# Mutating a minibinder against a cysteine desulfurase associated protein

A surface that mixes charged side chains, small polar groups and exposed hydrocarbon poses a problem of balance. A binder must cover the greasy parts while replacing the hydrogen bonds that polar groups lose when water is displaced. The target here, a cysteine desulfurase associated protein from Ligilactobacillus saerimneri, offered such a surface to a 76-residue minibinder. All structures and binding outcomes below were computed, and none was tested by experiment.

Target sequence: MAYTTEAQIKGDSQVYGLSPQIKRYSLLDVGFLELKNGKFQLERPLNPDAGKAAFYLKMTVNKDLKKFKLMTTTASGLQQVDIFKRNDPAMLEQLQYILAELLDRDILIKK

Starting binder: NELEDGSLSPEELYRIDQRLLRRAKRELRRKVDRLRRRLGGRGARRLREFKRRARRVKNMAERENFLDEFADFAEQ

Here is the predicted structure of the unmutated complex.
């Protein structure tokens, strides 16, 4: 998946962008890891009580904080998954909780 | 790389995911082997390091980092 300025999670109608107020410290506080190449990556399980979590929210922000990737995926991140089709209220609640945190910390904005 | 079938169990998705990861790692090793053949012995230590690293890739972020660094090395 390519970096973008707007993203939509598979199966969701809401479009997101990066907040113009995004800060490196906010990314680190929320749990992003800064990689050696300067990118920031977040990997949050959506079904953490299932032993080996199969579904994740994954977000990557480029080093200059201008573009991002946002998707719900398998654990490796190689495959996007439409979690809305799985009819799992607990996973949807977890997704909404994580997205709300990203909005509250001025990482994402709604478009 | 999208999964279209929401009826697959978490265990089935995990198994498919691991298969795709193994395939992605093989493709990284093939890239290393192709460059090794082109370089005719130059950079052998670095290429062994890349090949070892390709076997240990655990996710898309590590794969992306590998490809970026490998492309930079290949341009030298």
């Amino acid at each position: 998946m390519a970096y973008t300025t707007e993203a939509q999670i598979k199966g969701d109608s809401q479009v997101y962008g990066l907040s113009p107020q995004i800060k490196r410290y906010s990314l680190l506080d929320v749990g992003f890891l800064e990689l050696k190449n300067g990118k920031f990556q977040l990997e949050r399980p959506l079904n953490p009580d299932a032993g080996k979590a199969a579904f994740y929210l994954k977000m990557t922000v480029n080093k200059d904080l201008k573009k991002f990737k946002l998707m719900t995926t398998t654990a490796s991140g190689l495959q996007q998954v439409d979690i809305f089709k799985r009819n799992d209220p607990a996973m949807l609640e977890q997704l909404q909780y994580i997205l709300a945190e990203l909005l509250d910390r001025d990482i994402l904005i709604k478009k | 790389n999208e999964l279209e079938d929401g009826s697959l169990s978490p265990e089935e998705l995990y198994r498919i995911d691991q298969r795709l990861l193994r395939r992605a790692k093989r493709e990284l090793r093939r890239k290393v082997d192709r460059l090794r053949r082109r370089l005719g012995g130059r950079g052998a230590r670095r290429l062994r390091e890349f090949k070892r690293r390709a076997r240990r890739v655990k996710n898309m972020a590590e794969r992306e980092n590998f490809l970026d660094e490998f492309a930079d090395f290949a341009e030298q």

In the starting model, the binder reached the target with its N-terminal loop, its first and third helices, and the loop preceding the third. Each candidate was compared with the template, meaning the best design up to that point. Mutated residues always belong to the binder.

## Leu13 to Tyr, Glu64 to Tyr

Predicted engagement of the target waned sharply with these mutations. Leu13, in the first helix, had rested against the target's Phe55, and Glu64, in the third, had formed a salt bridge with its Lys69. Tyrosine cannot supply that negative charge, but the candidate could not be placed reliably, leaving the cause uncertain.

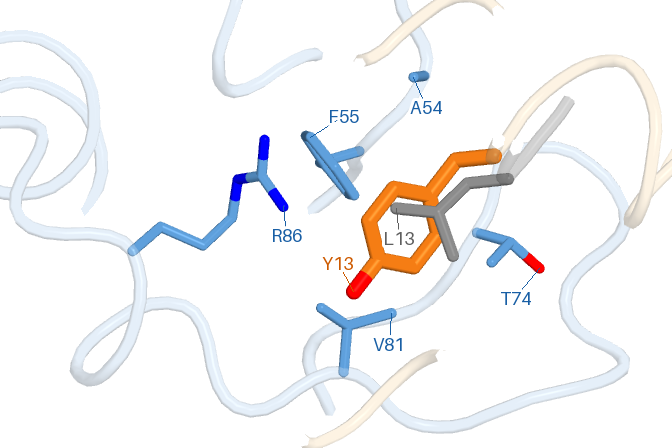
Leu13 to Tyr near target Phe55, Thr74 and Val81, with the old side chain gray, the new one orange and target residues blue. Only one of the repeated predictions is pictured each time, with dashes for its possible hydrogen bonds; some don't hold up in repeat predictions, and the text doesn't count them.

## Leu3 to Glu, Leu13 to Tyr

In this variant, modelled recognition was essentially intact, and the template stayed. Glu3 gave up leucine's loop contacts with target Gln79 and Gln80, while the larger Tyr13 spread across target Phe55, Thr74 and Val81. Tyrosine could evidently fit here, casting suspicion on Glu64 to Tyr in the previous candidate.

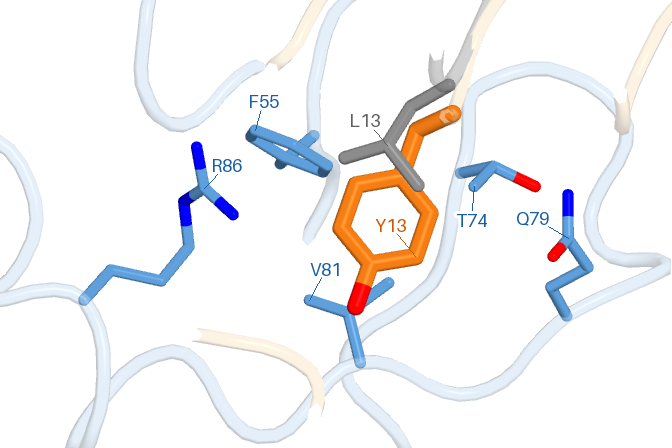
Leu13 to Tyr beside target Phe55, Thr74 and Val81.

## Met60 to Asp

According to the prediction, this mutation made the binder far better at holding the target, and it was carried forward. Position 60, in the third helix, kept its backbone hydrogen bond to target Ser76 and its contact with Gly77, but exchanged Met71 for Leu78. A short, polar side chain may sit more comfortably against this target loop, although the contacts hardly explain so large a gain.

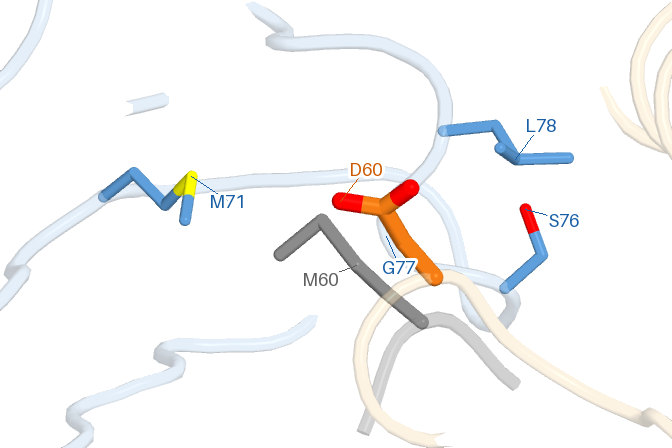
Met60 to Asp with target Met71, Ser76, Gly77 and Leu78.

## Pro10 to Leu, Ala61 to Thr

All told, this variant was predicted to bind about as before, and it was not kept. Leu10, in the first helix, retained proline's contact with target Phe55 but lost Ala53. In the third helix, alanine had only grazed target Gln41, whereas Thr61 hydrogen-bonded to Gln41 and Glu43. The added bonds brought no net benefit.

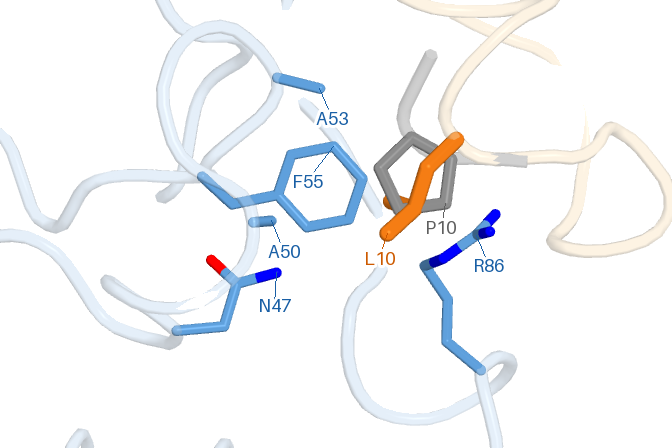
Pro10 to Leu near target Ala53 and Phe55.

## Pro10 to Tyr, Asp17 to Asn, Lys58 to Ser

This combination was computed to be highly unfavorable. Asp17, in the first helix, had hydrogen-bonded to target Thr74, Ser76 and Gln79, and to the Ser76 backbone. Asparagine, similar in size but uncharged, kept only the bond to the Ser76 side chain. Tyr10 lost target Phe55, while loop position 58 still only brushed Ser76. The thinned hydrogen bonding was a plausible cause, though not an isolated one.

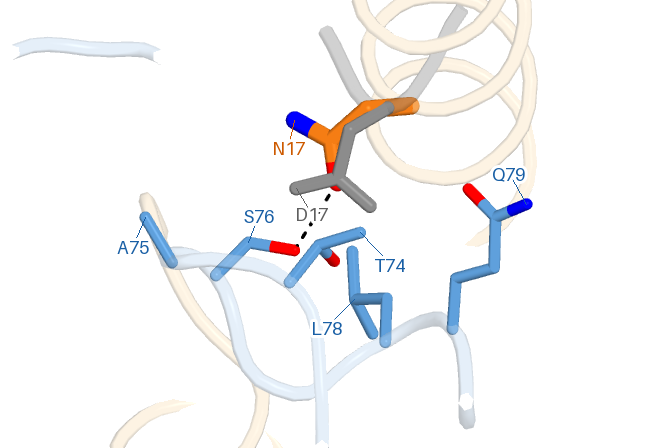
Asp17 to Asn among target Thr74, Ser76 and Gln79.

## Leu3 to Phe, Asn59 to Asp

Modelled engagement persisted largely unchanged, so the template remained. Phe3 lost leucine's contact with target Gln79. Loop residue 59 still lay against target Ser76, but now put a negative charge near Glu43. New hydrogen bonds from the binder's Asp5 to target Asp82 and Arg86 may have compensated.

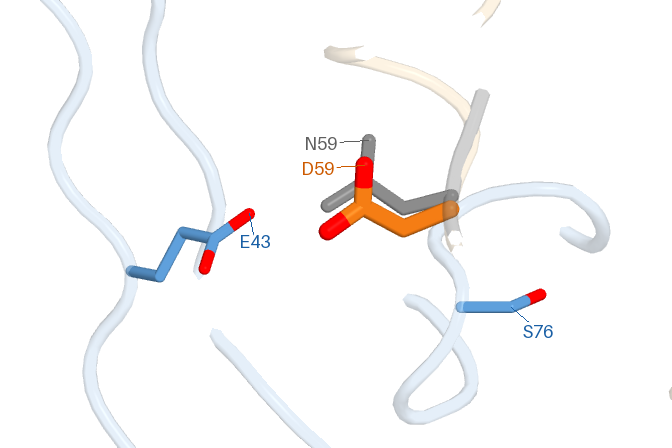
Asn59 to Asp near target Glu43 and Ser76.

## Asp17 to Glu

In this variant, predicted recognition was much poorer. Glutamate kept the charge and still reached target Thr74, Ser76 and Gln79, but missed the Ser76 backbone. The binder's Pro10 and Tyr14 also lost target Phe55 and Ala53, respectively. One extra methylene apparently disturbed how the helix sat, suggesting that charge alone was not enough.

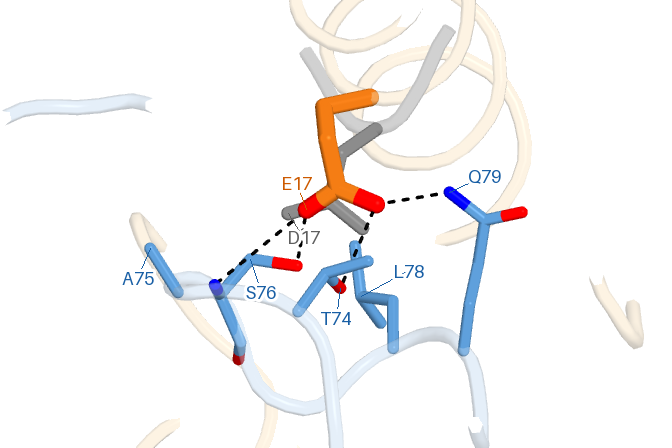
Asp17 to Glu among target Thr74, Ser76 and Gln79.

## Leu8 to Phe, Asp17 to Ser, Ala61 to Gln

By the prediction, these mutations left the binder far worse at holding the target. No dependable binding arrangement emerged. In the template, the loop backbone at Leu8 had bonded to target Arg86, and Ala61 had skimmed Gln41. Serine, short and neutral, probably could not reproduce the Asp17 hydrogen bonds, though the other mutations may have contributed.

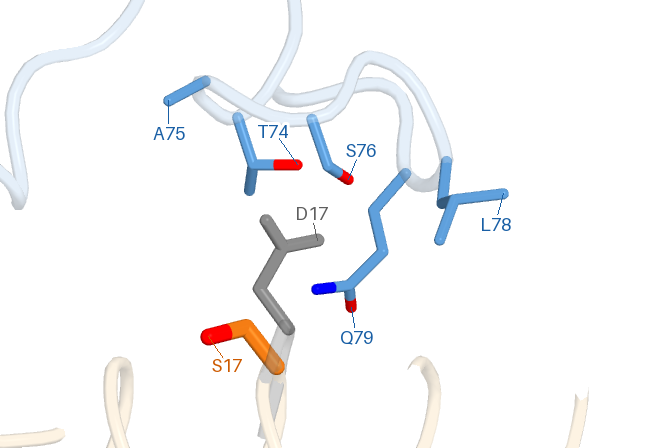
Asp17 to Ser, laid onto the template's pose, near target Thr74, Ser76 and Gln79.

## Glu11 to Val, Asp60 to Gln, Asp68 to Tyr

Overall, this variant was expected to bind more weakly. Gln60 preserved aspartate's contacts with target Ser76, Gly77 and Leu78. Val11, in the first helix, lost a faint contact with target Ala53, and Tyr68, in the third, gave up a salt bridge to Lys39. Every mutation removed a negative charge, which may have mattered beside a lysine-rich surface.

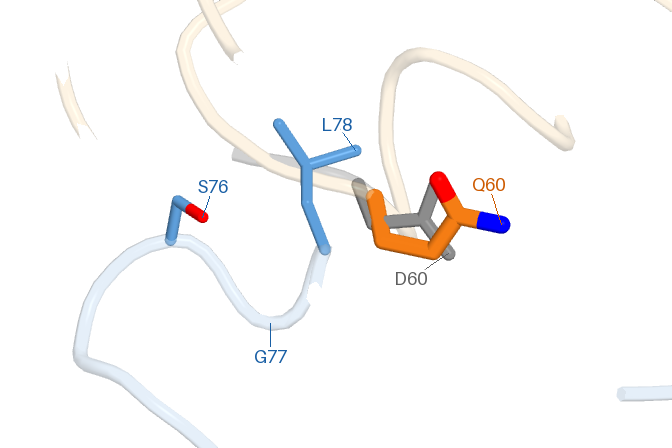
Asp60 to Gln against target Ser76, Gly77 and Leu78.

## Tyr14 to Asn, Ala61 to Lys

The computed effect of this pair was unfavorable. The Tyr14 ring, in the first helix, had covered target Lys52 and Ala53, whereas the smaller asparagine made no lasting contact. Lys61 lay along target Gln41 and Glu43, but Asp17 lost its bond to the target's Ser76 backbone. The ring may have helped to seat the helix.

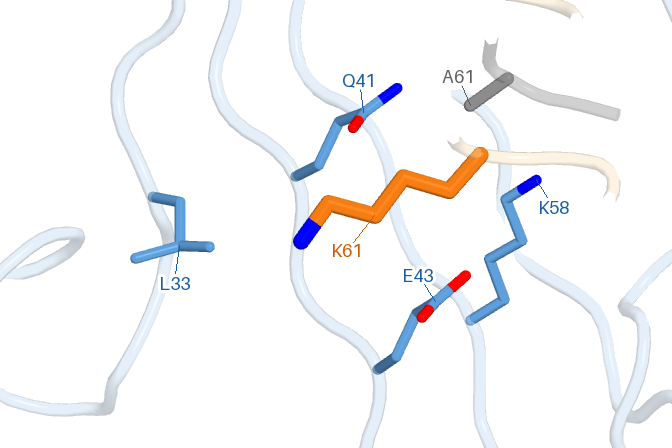
Ala61 to Lys near target Gln41 and Glu43.

## Glu2 to Leu, Glu64 to Ala

Predicted engagement waned in this candidate. Loop position 2 had no persistent contact before or after, while Ala64 could not maintain the salt bridge to target Lys69. That made position 64 the likelier cause, although the binder's Leu8, Pro10 and Tyr14 also lost contacts.

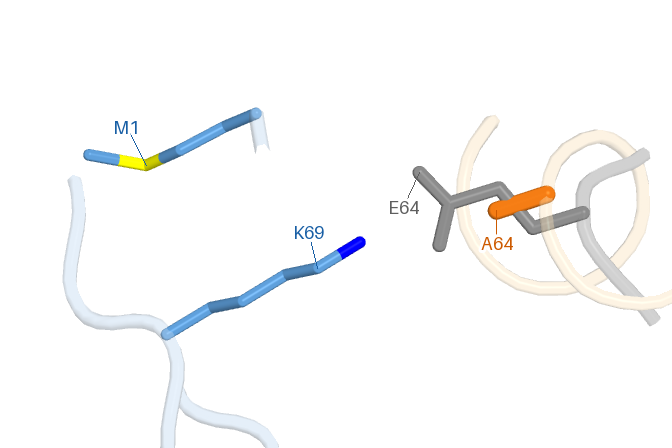
Glu64 to Ala near target Met1 and Lys69.

## Pro10 to Leu

With this mutation alone, modelled recognition was about the same, and the template stayed. Leucine again kept target Phe55 and released Ala53, while the binder's Glu4 switched its salt bridge from target Lys10 to Lys85. Either nonpolar side chain seemed adequate here.

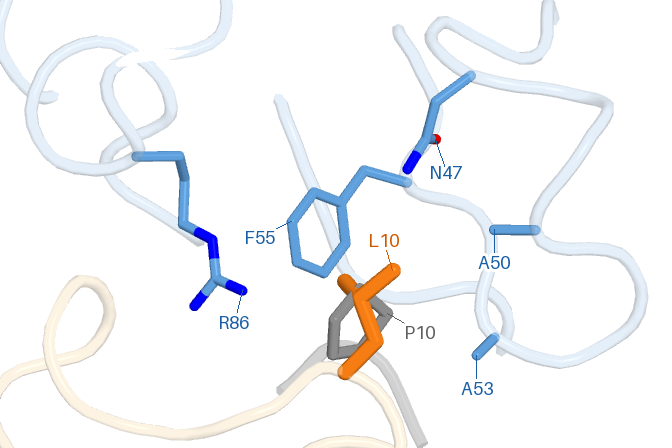
Pro10 to Leu beside target Ala53 and Phe55.

## Lys31 to Ala

According to the prediction, this mutation made the binder neither appreciably better nor worse at holding the target, and it was not retained. Neither residue at this first-helix position made sustained contact, so there was probably little to gain or lose.

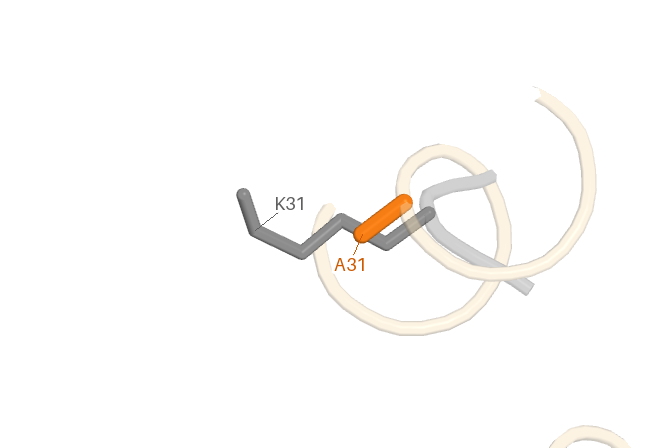
Lys31 to Ala, with no target residue close enough to be drawn.

## Leu3 to Tyr, Asp17 to Pro, Glu64 to Tyr

Taken together, these mutations gave far weaker predicted binding. The model offered no trustworthy placement. Proline lacks the carboxylate of Asp17 and tends to kink helices, while the tyrosines replaced residues that had met target Gln79 and Lys69. The individual effects could not be separated.

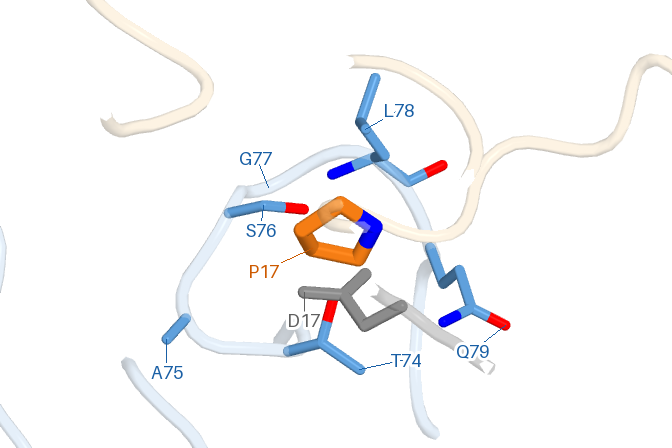
Asp17 to Pro, laid onto the template's pose, near target Thr74, Ser76 and Gln79.

## Ile16 to Arg, Ala24 to Val, Ala61 to Thr

This combination was computed to be favorable and became the template. In the first helix, Arg16 hydrogen-bonded to target Gln79, which isoleucine had only grazed, and Val24 reached the hydrophobic Leu78, which alanine had not. Thr61 bonded to target Gln41. Since Thr61 had earlier appeared in a neutral pair, the gain may have owed more to the other mutations.

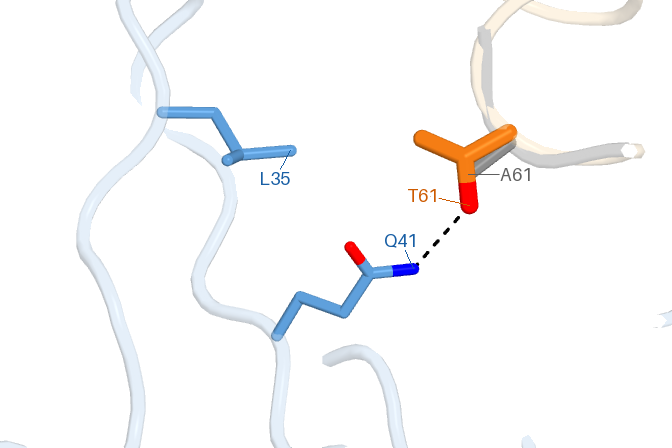
Ala61 to Thr near target Leu35 and Gln41.

## Leu8 to Asn, Leu20 to Ala

Modelled engagement waned with this pair. Asn8 lost the backbone hydrogen bond to target Arg86. In the first helix, Leu20 had leaned against target Gln79, but alanine only brushed Leu78, and the binder's Ala-free neighbors Leu13 and Arg16 lost their bonds to Gln79. Both leucines may have steadied the surrounding contacts.

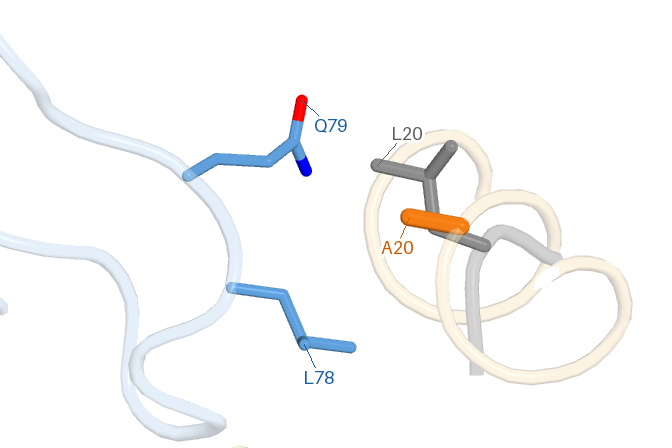
Leu20 to Ala near target Leu78 and Gln79.

## Glu2 to Asn, Leu13 to Ala

In this variant, predicted recognition was better, and both mutations were kept. Asn2 came lightly against target Arg86, and Ala13 still touched Phe55 but lost leucine's backbone bond to Gln79. The binder shifted: its Leu3 now met target Thr74, Gln79 and Arg86, while Arg16 let go of Gln79. The smaller residue 13 may have made room for the N-terminal loop, but neither mutation was tested alone.

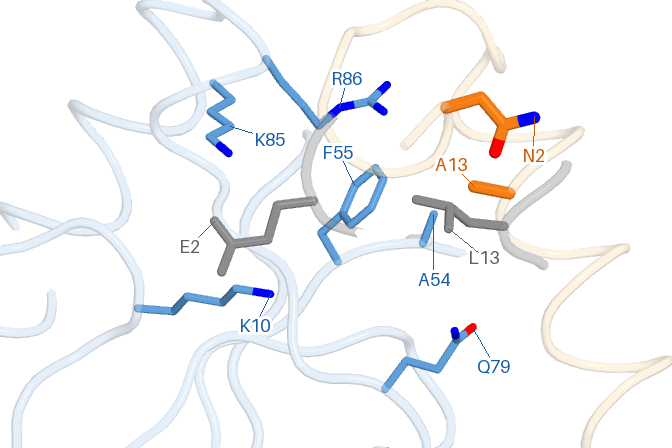
Leu13 to Ala and Glu2 to Asn near target Phe55, Gln79 and Arg86.

## The resulting design

The best design carried Glu2 to Asn, Leu13 to Ala, Ile16 to Arg, Ala24 to Val, Met60 to Asp and Ala61 to Thr. Its interface was modelled with confidence, and its predicted binding was far better than that of the start.

Final binder: NNLEDGSLSPEEAYRRDQRLLRRVKRELRRKVDRLRRRLGGRGARRLREFKRRARRVKNDTERENFLDEFADFAEQ

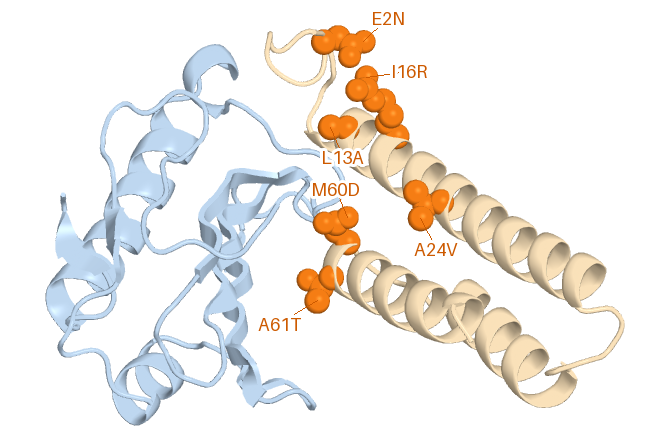
The final complex, with the target pale blue, the binder pale orange and side chains that differ from the start as orange spheres.

## What the target wants from a binder

The predictions favored a close fit to the target stretch from Thr74 to Gln79. Binder position 17 called for aspartate, bonded to target Thr74 and Ser76: every candidate replacing it fared far worse, even with glutamate alone. Aspartate at binder position 60 gave the clearest gain. Nonpolar binder residues at 20, 21 and 24 covered target Leu78.

Around this center, the favored design used the binder's Tyr14 against target Lys52, Thr61 bonded to Gln41, and Glu64 paired with Lys69. The binder's N-terminal loop held target Arg86 through backbone bonds, with Glu4 pairing with Lys10 and Lys85. Position 13 accepted small or large side chains against target Phe55.

The predictions argued most firmly against altering the length or charge of Asp17. They also discouraged removing the charge of Glu64 or shrinking Tyr14 or Leu20, although those changes were only seen alongside other mutations.